The binder covers a largely helical face of the target, where leucines, isoleucine and valines sit among polar side chains and a loop lysine lies close by. The target is an anti-sigma factor antagonist from Bacteroidota, and the binder is a nanobody, a single antibody domain that makes contact mainly through its three CDR loops. Every structure and outcome here is a prediction model's reading of the interface, not a laboratory measurement.

Target sequence: MTETDRPMFDLAVSNGPNWKVFHLKGRLMDQQQADRLMGTLDNELTGDHNTVVLDMGELQYMNSTGLNILINVLTKTRNAGGDTLIAAVSHSVRQLFVVTKLDTVFTITPTVDEAVAKLSA

Starting nanobody: QVQLVESGGGLVQAGDSLRLSCAASGLTLSDAVVGWFRQAPGREREFVASIVGGGITIYGTDSVKGRFAISRDNAKNTMYLQMNSLKPEDTAVYYCAAIEFGDVDDEWKYWGQGTQVTVSS

In silico complex, binder last:
């Protein structure tokens, strides 16, 4: 079984008033996928949009390499004066956050709408 | 071969400070989730603190937060735990531990031998 038989990583961006929503899809597990996510962040992060919601509702799998890139996203948004929120994570992906204790570092919400509600308040 | 070696434990009085060190070989601490656990006699091992990525810190309880400070010196590949305002309930064996990014098990796989901290009233 080769890596080409697995769902590819993909992402799409939608805009909020002062935030971006990154819709993650497929599998986040290697450096090429991590570089794509960071590249997208570099293009989308502005002074008016320095907070990112990571929609993980269609992310089927993530390993510790993927988690490391999410830490880099958080760091970059916080250095820009914003934050990174996690939304709609599956049970299995959430366990990676729990084992590493990163569930206490990220704001994690059941849905994208709930994450956005926290930003609109 | 990964090795984590703790040092800096000892016997101190309530209110004193100690600094624990964890020197790593075979593992680059900035490429891992690294942290401290402690185990008091007759109790389960508990999470104390960790540091990840570019310096994001996580603390296990409110009583530790504000008294203990975790840090990492990447040049020395060494993690520290500064413990201030020590209380008798901090008495425990303190363990350095790590999760290597990219590890297939995504668990606290590497552990030191422990260093005893004893706080007398």
């Amino acid at each position: 079984m080769t890596e080409t038989d697995r769902p590819m990583f993909d992402l799409a961006v939608s805009n909020g008033p002062n935030w971006k929503v990154f819709h993650l899809k497929g599998r986040l597990m290697d450096q090429q996928q991590a570089d794509r996510l960071m590249g997208t962040l570099d293009n989308e992060l502005t002074g008016d949009h320095n907070t990112v919601v990571l929609d993980m509702g269609e992310l089927q799998y993530m390993n510790s390499t993927g988690l490391n890139i999410l830490i880099n996203v958080l760091t970059k948004t916080r250095n820009a004066g914003g934050d990174t929120l996690i939304a709609a994570v599956s049970h299995s992906v959430r366990q990676l956050f729990v084992v590493t204790k990163l569930d206490t570092v990220f704001t994690i919400t059941p849905t994208v709408d709930e994450a956005v509600a926290k930003l609109s308040a | 071969q990964v090795q984590l070696v703790e040092s800096g434990g000892g016997l101190v009085q309530a209110g004193d400070s100690l600094r624990l060190s964890c020197a790593a070989s075979g593992l680059t601490l900035s490429d891992a989730v690294v942290g401290w656990f402690r185990q008091a006699p007759g109790r389960e091992r508990e999470f104390v603190a960790s540091i990840v990525g570019g310096g994001i810190t996580i603390y296990g309880t409110d009583s530790v937060k504000g008294r203990f400070a975790i840090s990492r010196d990447n040049a020395k590949n060494t993690m520290y735990l500064q413990m201030n305002s020590l209380k008798p309930e901090d008495t425990a064996v303190y363990y350095c531990a790590a999760i290597e990014f990219g590890d297939v098990d995504d668990e606290w796989k590497y552990w030191g031998q422990g260093t005893q901290v004893t706080v007398s009233s």

Residues are numbered sequentially along each chain, not by an antibody scheme. In the starting model, the binder's CDR2 residues V52, I56 and I58 lie over the target's I71, K101, L102 and V105, with framework F47 also on K101. From CDR1, V33 rests on T100. In CDR3, F101 packs against S64 and N68, the backbone of G102 hydrogen-bonds to S64, D106 sits on L96, and the W108 side chain hydrogen-bonds to the backbone of V99.

The first round combines V to Q at position 33, T to F at position 57 and F to Q at position 101. Here's the takeaway: predicted binding deteriorates, and the starting design stays in place. V33 and F101 both lose their hydrophobic side chains, while T57 had no steady contact to begin with. The model no longer settles on a way to dock the binder. Polar glutamines probably replace the packing on T100, S64 and N68 poorly, though the three changes can't be separated.

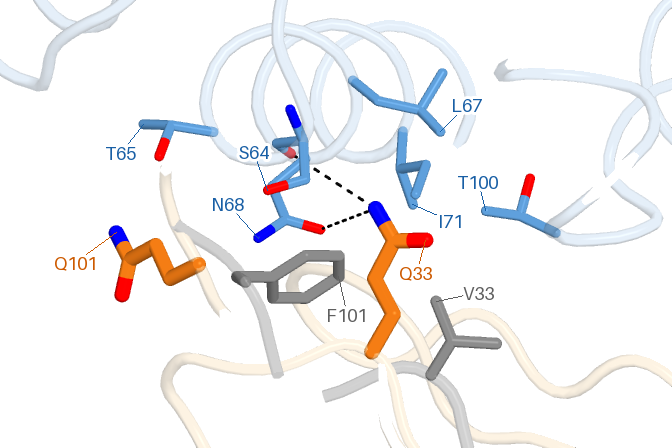
V to Q at position 33 and F to Q at position 101, with the old side chains in gray, the new ones in orange and target residues including S64, N68 and T100 in blue. Only one of the repeated predictions is pictured each time, with dashes for its possible hydrogen bonds; a bond that most other predictions lack is treated as absent in the text.

The next round makes one replacement, G to I at position 53 in CDR2. This variant binds the target worse, probably, so it is dropped. G53 only brushes the target's I71, and with isoleucine there the docking becomes uncertain. Since this change stands alone, the loss belongs to it. The likely reason is size: a branched side chain appears where glycine has none.

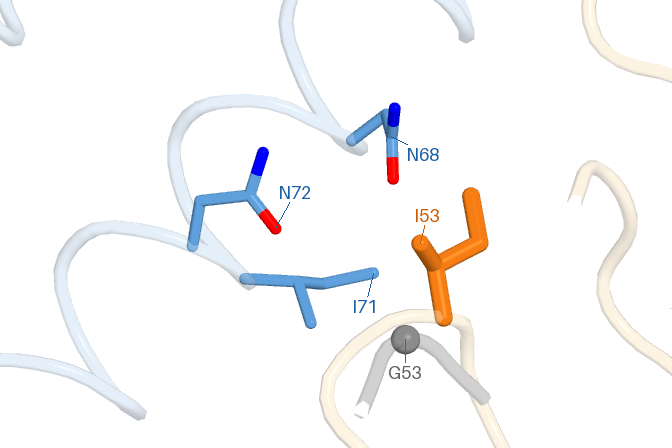
G to I at position 53, laid onto the earlier design's pose, near target residues N68, I71 and N72.

Now come I to V at position 58, I to Y at position 99 and G to M at position 102. We'd expect binding to be weaker than that of the best design so far, which remains the start. I58 packs on K101, L102 and V105, I99 lightly meets V99 and T100, and G102 supplies the backbone bond to S64. None of these contacts can be read reliably in the variant. Valine's smaller side chain may fill the CDR2 pocket less well, but the two CDR3 changes are equally open to blame.

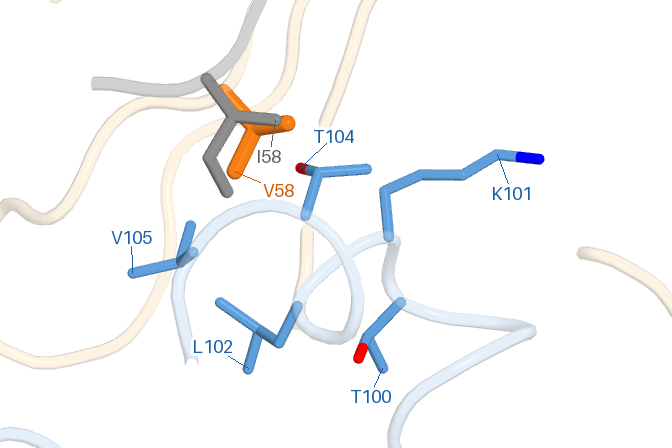
I to V at position 58, beside target residues K101, L102 and V105.

Another round pairs L to F at position 29 with I to T at position 56. With both introduced, the predicted affinity of the binder for the target falls, and the pair is discarded. L29, in CDR1, has no steady contact with the target, whereas I56 packs on I71 and V105. Threonine is smaller and more polar than isoleucine, a plausible handicap against those two hydrophobic residues. The variant's own contacts are too uncertain to confirm it.

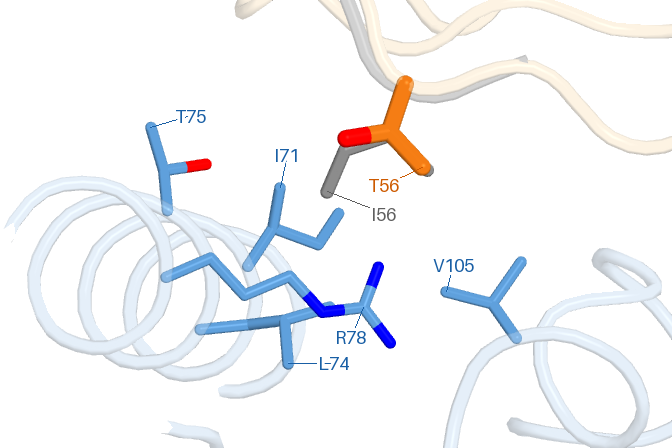
I to T at position 56, laid onto the earlier design's pose, near target residues I71, L74 and V105.

This round brings G to K at position 53, I to R at position 58 and F to L at position 101. The outcome is a predicted loss of binding to the target, and the start is kept again. Arginine replaces the isoleucine that packs on K101, L102 and V105, so a positive charge arrives beside the target's lysine, which is probably unfavorable. Lysine at 53 and the smaller leucine at 101 may also contribute. No dependable docking emerges.

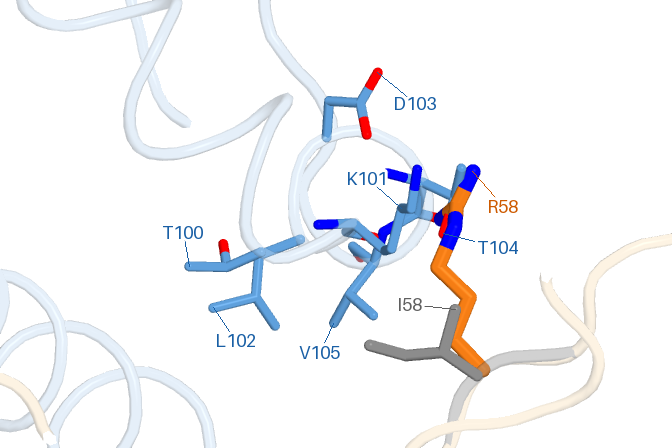
I to R at position 58, laid onto the earlier design's pose, near target residues K101, L102 and V105.

T to S at position 57, D to S at position 106 and W to Y at position 108 are tried together. The classification for this mutant is affinity-reducing, as predicted, and it goes no further. Position 57 has no steady contact, but D106 packs on L96 and the W108 side chain hydrogen-bonds to the backbone of V99. Tyrosine is smaller than tryptophan and may not preserve that bond. With the binding mode unresolved, this stays a guess.

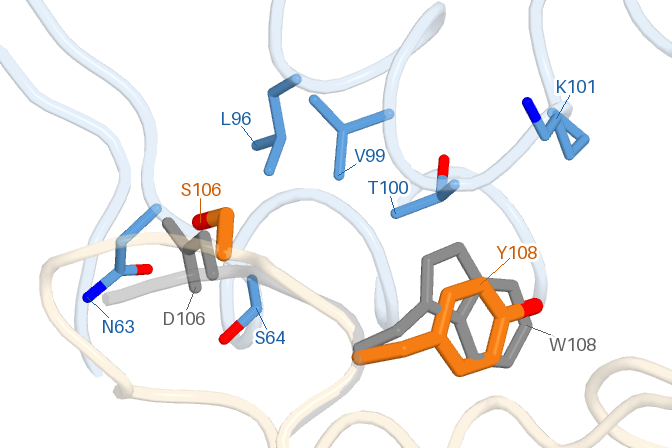
D to S at position 106 and W to Y at position 108, laid onto the earlier design's pose, near target residues L96 and V99.

Two CDR3 replacements follow: V to D at position 104 and E to K at position 107. Here's the takeaway: predicted binding improves, and both are carried forward. V104 had no steady contact, while D104 now lightly meets the target's Y61 and N63. K107 keeps the same slight contact with V99 that E107 had. A charged side chain probably suits the polar surroundings of 104 better than valine, though the gain can't be assigned to either change.

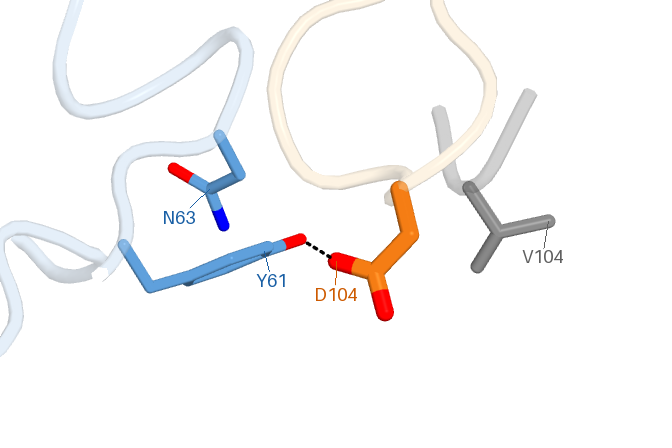
V to D at position 104, beside target residues Y61 and N63.

Building on that design, the next round combines V to I at position 52, I to F at position 56 and D to S at position 106. This variant binds the target much better, probably, and becomes the best design so far. I52 reaches L102 as well as I71, and F56 covers I71, L102 and V105. S106 makes only light contact with L96 and V99. The whole pose shifts: the backbones of D31 and G54 gain hydrogen bonds to S64 and N68, while G102 loses its own to S64. Larger hydrophobic side chains in CDR2 plausibly help, but the three changes arrive together.

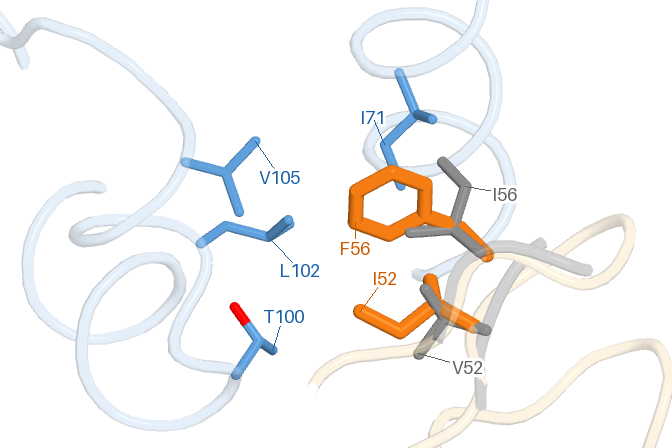
V to I at position 52 and I to F at position 56, with the old binder laid onto the new pose, around target residues I71, L102 and V105.

I to L at position 99 in CDR3 is tested alone. For this variant, we'd expect binding to be stronger than that of the best design so far, and leucine is kept. I99 packs on V99 and T100, while L99 packs only on the valine. The contacts therefore don't explain the gain, though leucine does keep the position hydrophobic.

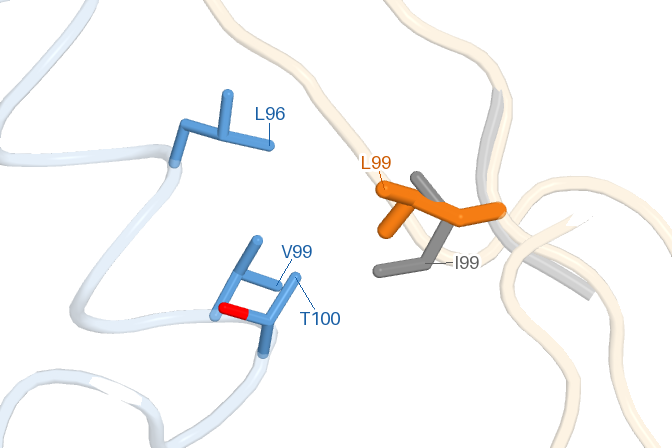
I to L at position 99, near target residues L96, V99 and T100.

This round combines I to P at position 52, G to D at position 53 and D to Y at position 103. With them introduced, the predicted affinity falls, and none is kept. P52 holds I71 but not L102. D53 gains a backbone hydrogen bond to N68, while G54 loses its own. D103 had formed a salt bridge with the target's R27. Y103 still packs there and hydrogen-bonds to R6, but it carries no negative charge to pair with R27, a likely cost.

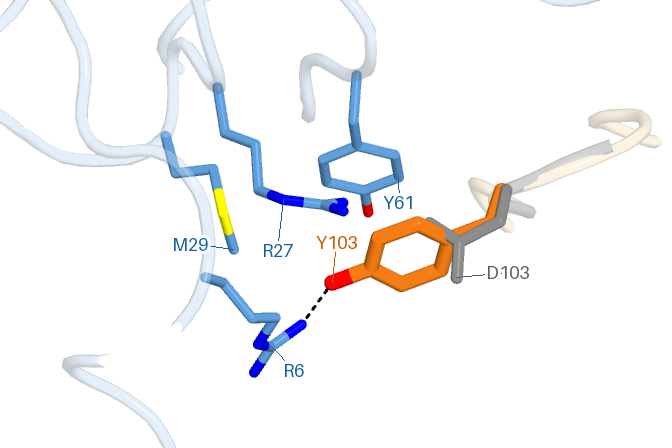
D to Y at position 103, near target residues R6, R27 and Y61.

F to W at position 101 is paired with G to S at position 102. The outcome is a large predicted loss of binding to the target, so F and G stay. W101 packs on the same N63, S64, L67 and L96 as F101, and S102 still brushes Y61. The damage appears elsewhere: D31's backbone bond to S64, D103's salt bridge with R27 and D105's packing on Q95 all vanish. The bulkier tryptophan may disturb the fit around it.

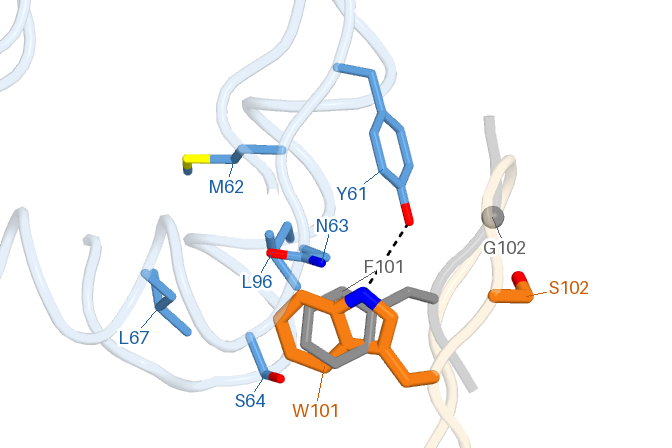
F to W at position 101 and G to S at position 102, around target residues Y61, S64, L67 and L96.

The next set is I to V at position 52, D to V at position 104 and S to P at position 106. This mutant is classed as affinity-reducing by prediction, and it is set aside. V52 loses L102, V104 loses its slight contact with S92 and Q95, and P106 packs on Q95, L96 and V99 but gives up the backbone hydrogen bond to Q95. D105 gains a hydrogen bond to H91. The extra packing seemingly doesn't repay what is lost.

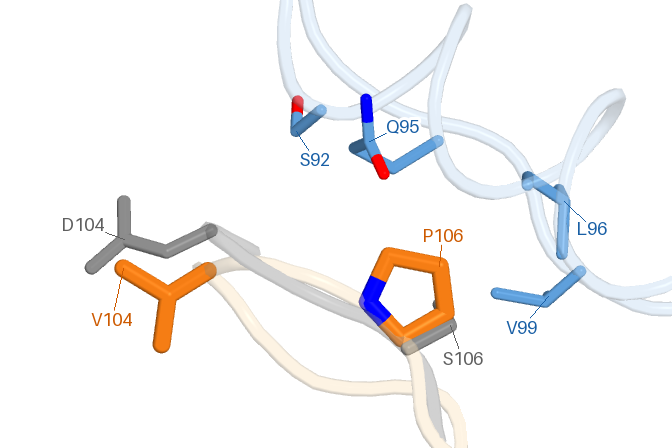
S to P at position 106 and D to V at position 104, near target residues S92, Q95, L96 and V99.

F to I at position 56, D to W at position 103 and D to N at position 105 come next. Here's the takeaway: predicted binding deteriorates sharply, and the earlier residues remain. I56 keeps I71 but drops L102 and V105. W103 packs on R6 and Y61, without the salt bridge to R27 or the backbone bond to S92. N105 still packs on Q95. Losing both aromatic coverage in CDR2 and the negative charge at 103 is a reasonable explanation.

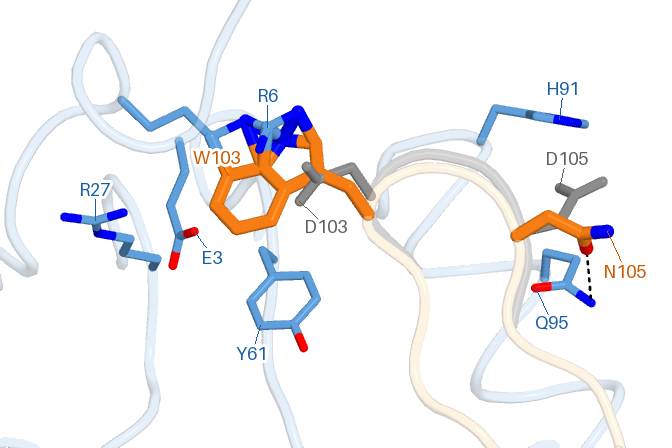
D to W at position 103 and D to N at position 105, near target residues R6, R27, Y61 and Q95.

Another round joins I to V at position 52, L to F at position 99 and D to V at position 104. The variant binds the target far worse, probably, and is not adopted. V52 moves to L67, F99 adds L96 to its V99 contact, and V104 touches nothing steadily. V33 and W108 gain packing, yet D31's backbone bond, D103's salt bridge and D105's packing disappear. The new hydrophobic contacts probably don't offset those polar losses.

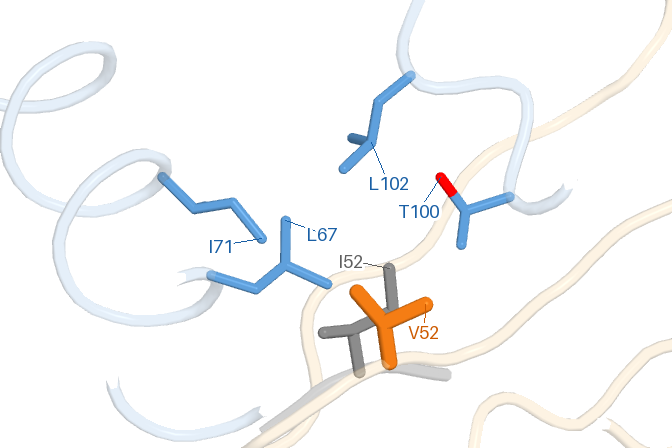
I to V at position 52, near target residues L67, I71 and L102.

G to D at position 53 now appears with L to D at position 99. We'd expect binding to be far weaker than that of the best design so far, which is unchanged. G53 only grazes N68, but L99 packs on V99. The model can't place this variant with confidence. A charged aspartate is probably a poor substitute for leucine against valine, although the change at 53 may share the blame.

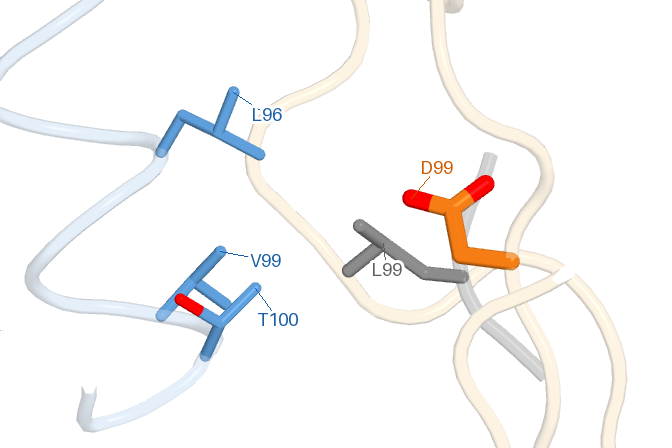
L to D at position 99, laid onto the earlier design's pose, near target residues L96, V99 and T100.

Three replacements add or lengthen acidic side chains: G to E at position 54, D to E at position 103 and D to E at position 105. With them introduced, the predicted affinity rises, and all three are carried forward. E54 keeps the backbone hydrogen bond to N68. E103 keeps the salt bridge with R27, the packing on Y61 and the backbone bond to S92, and E105 still packs on Q95. With the contacts unchanged, they don't explain the gain.

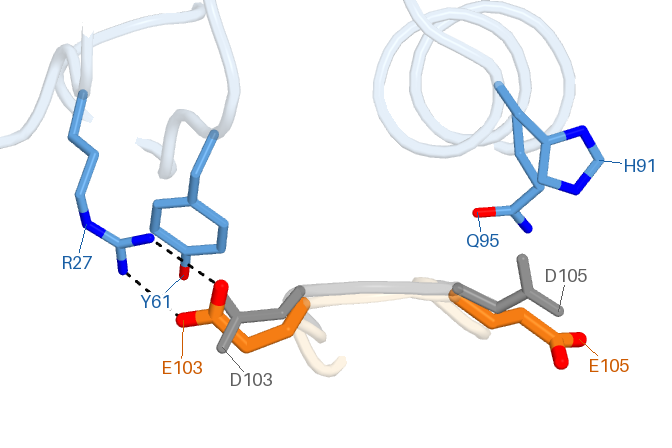
D to E at positions 103 and 105, near target residues R27, Y61, H91 and Q95.

G to S at position 53, F to N at position 101 and S to M at position 106 are tested on that design. The outcome is a large predicted loss of binding to the target, and the set is rejected. N101 hydrogen-bonds to S64 but no longer packs on L67 or L96. M106 packs on L96 without the backbone bond to Q95. E54's backbone bond to N68 and part of E103's contact also go. Asparagine's polarity probably suits the leucines poorly.

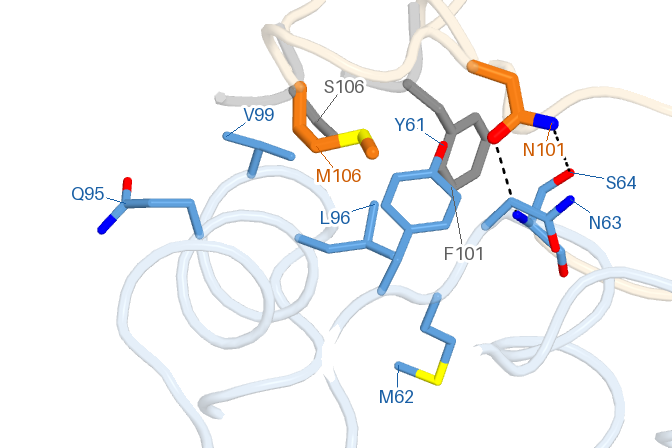
F to N at position 101 and S to M at position 106, near target residues N63, S64, Q95 and L96.

The overall best is therefore the design with glutamates at 54, 103 and 105, predicted to bind far better than the start.

Final nanobody: QVQLVESGGGLVQAGDSLRLSCAASGLTLSDAVVGWFRQAPGREREFVASIIGEGFTIYGTDSVKGRFAISRDNAKNTMYLQMNSLKPEDTAVYYCAALEFGEDESKWKYWGQGTQVTVSS

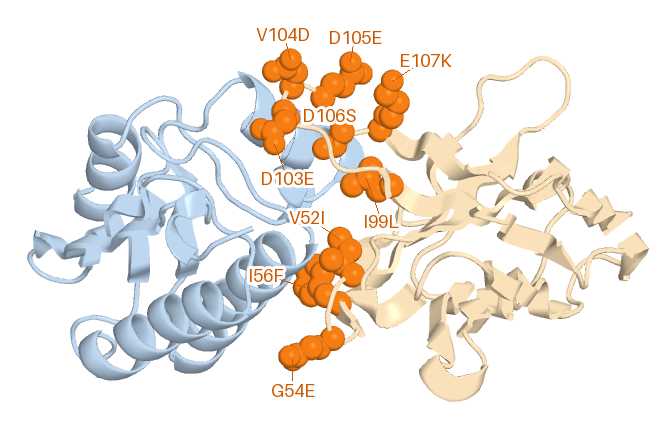
The whole final complex, with the target in pale blue, the binder in pale orange and the side chains that differ from the start shown as orange spheres.

What the predictions favor for this target is a hydrophobic center with acidic contacts beside it. In CDR2, I52, F56 and I58 cover I71, K101, L102 and V105. Smaller or polar substitutes there appear only in losing combinations, as does arginine at 58. Position 53 favors glycine: isoleucine fails on its own, and lysine, aspartate and serine fail in company.

In CDR3, F101 suits the patch formed by N63, S64, L67 and L96; glutamine, leucine, tryptophan and asparagine all belong to losing sets. Leucine at 99 has the clearest support, since it beats isoleucine alone. An acid at 103 matches R27, while tyrosine and tryptophan there coincide with losses. Aspartate at 104 looks preferable to valine, and glutamate at 105 is compatible with Q95. Serine at 106 allows a backbone bond to Q95 that proline and methionine lack, though serine also appears in one losing set. W108 is worth keeping for its bond to the backbone of V99. Because most of these changes were tested together, they are better treated as preferences than as rules.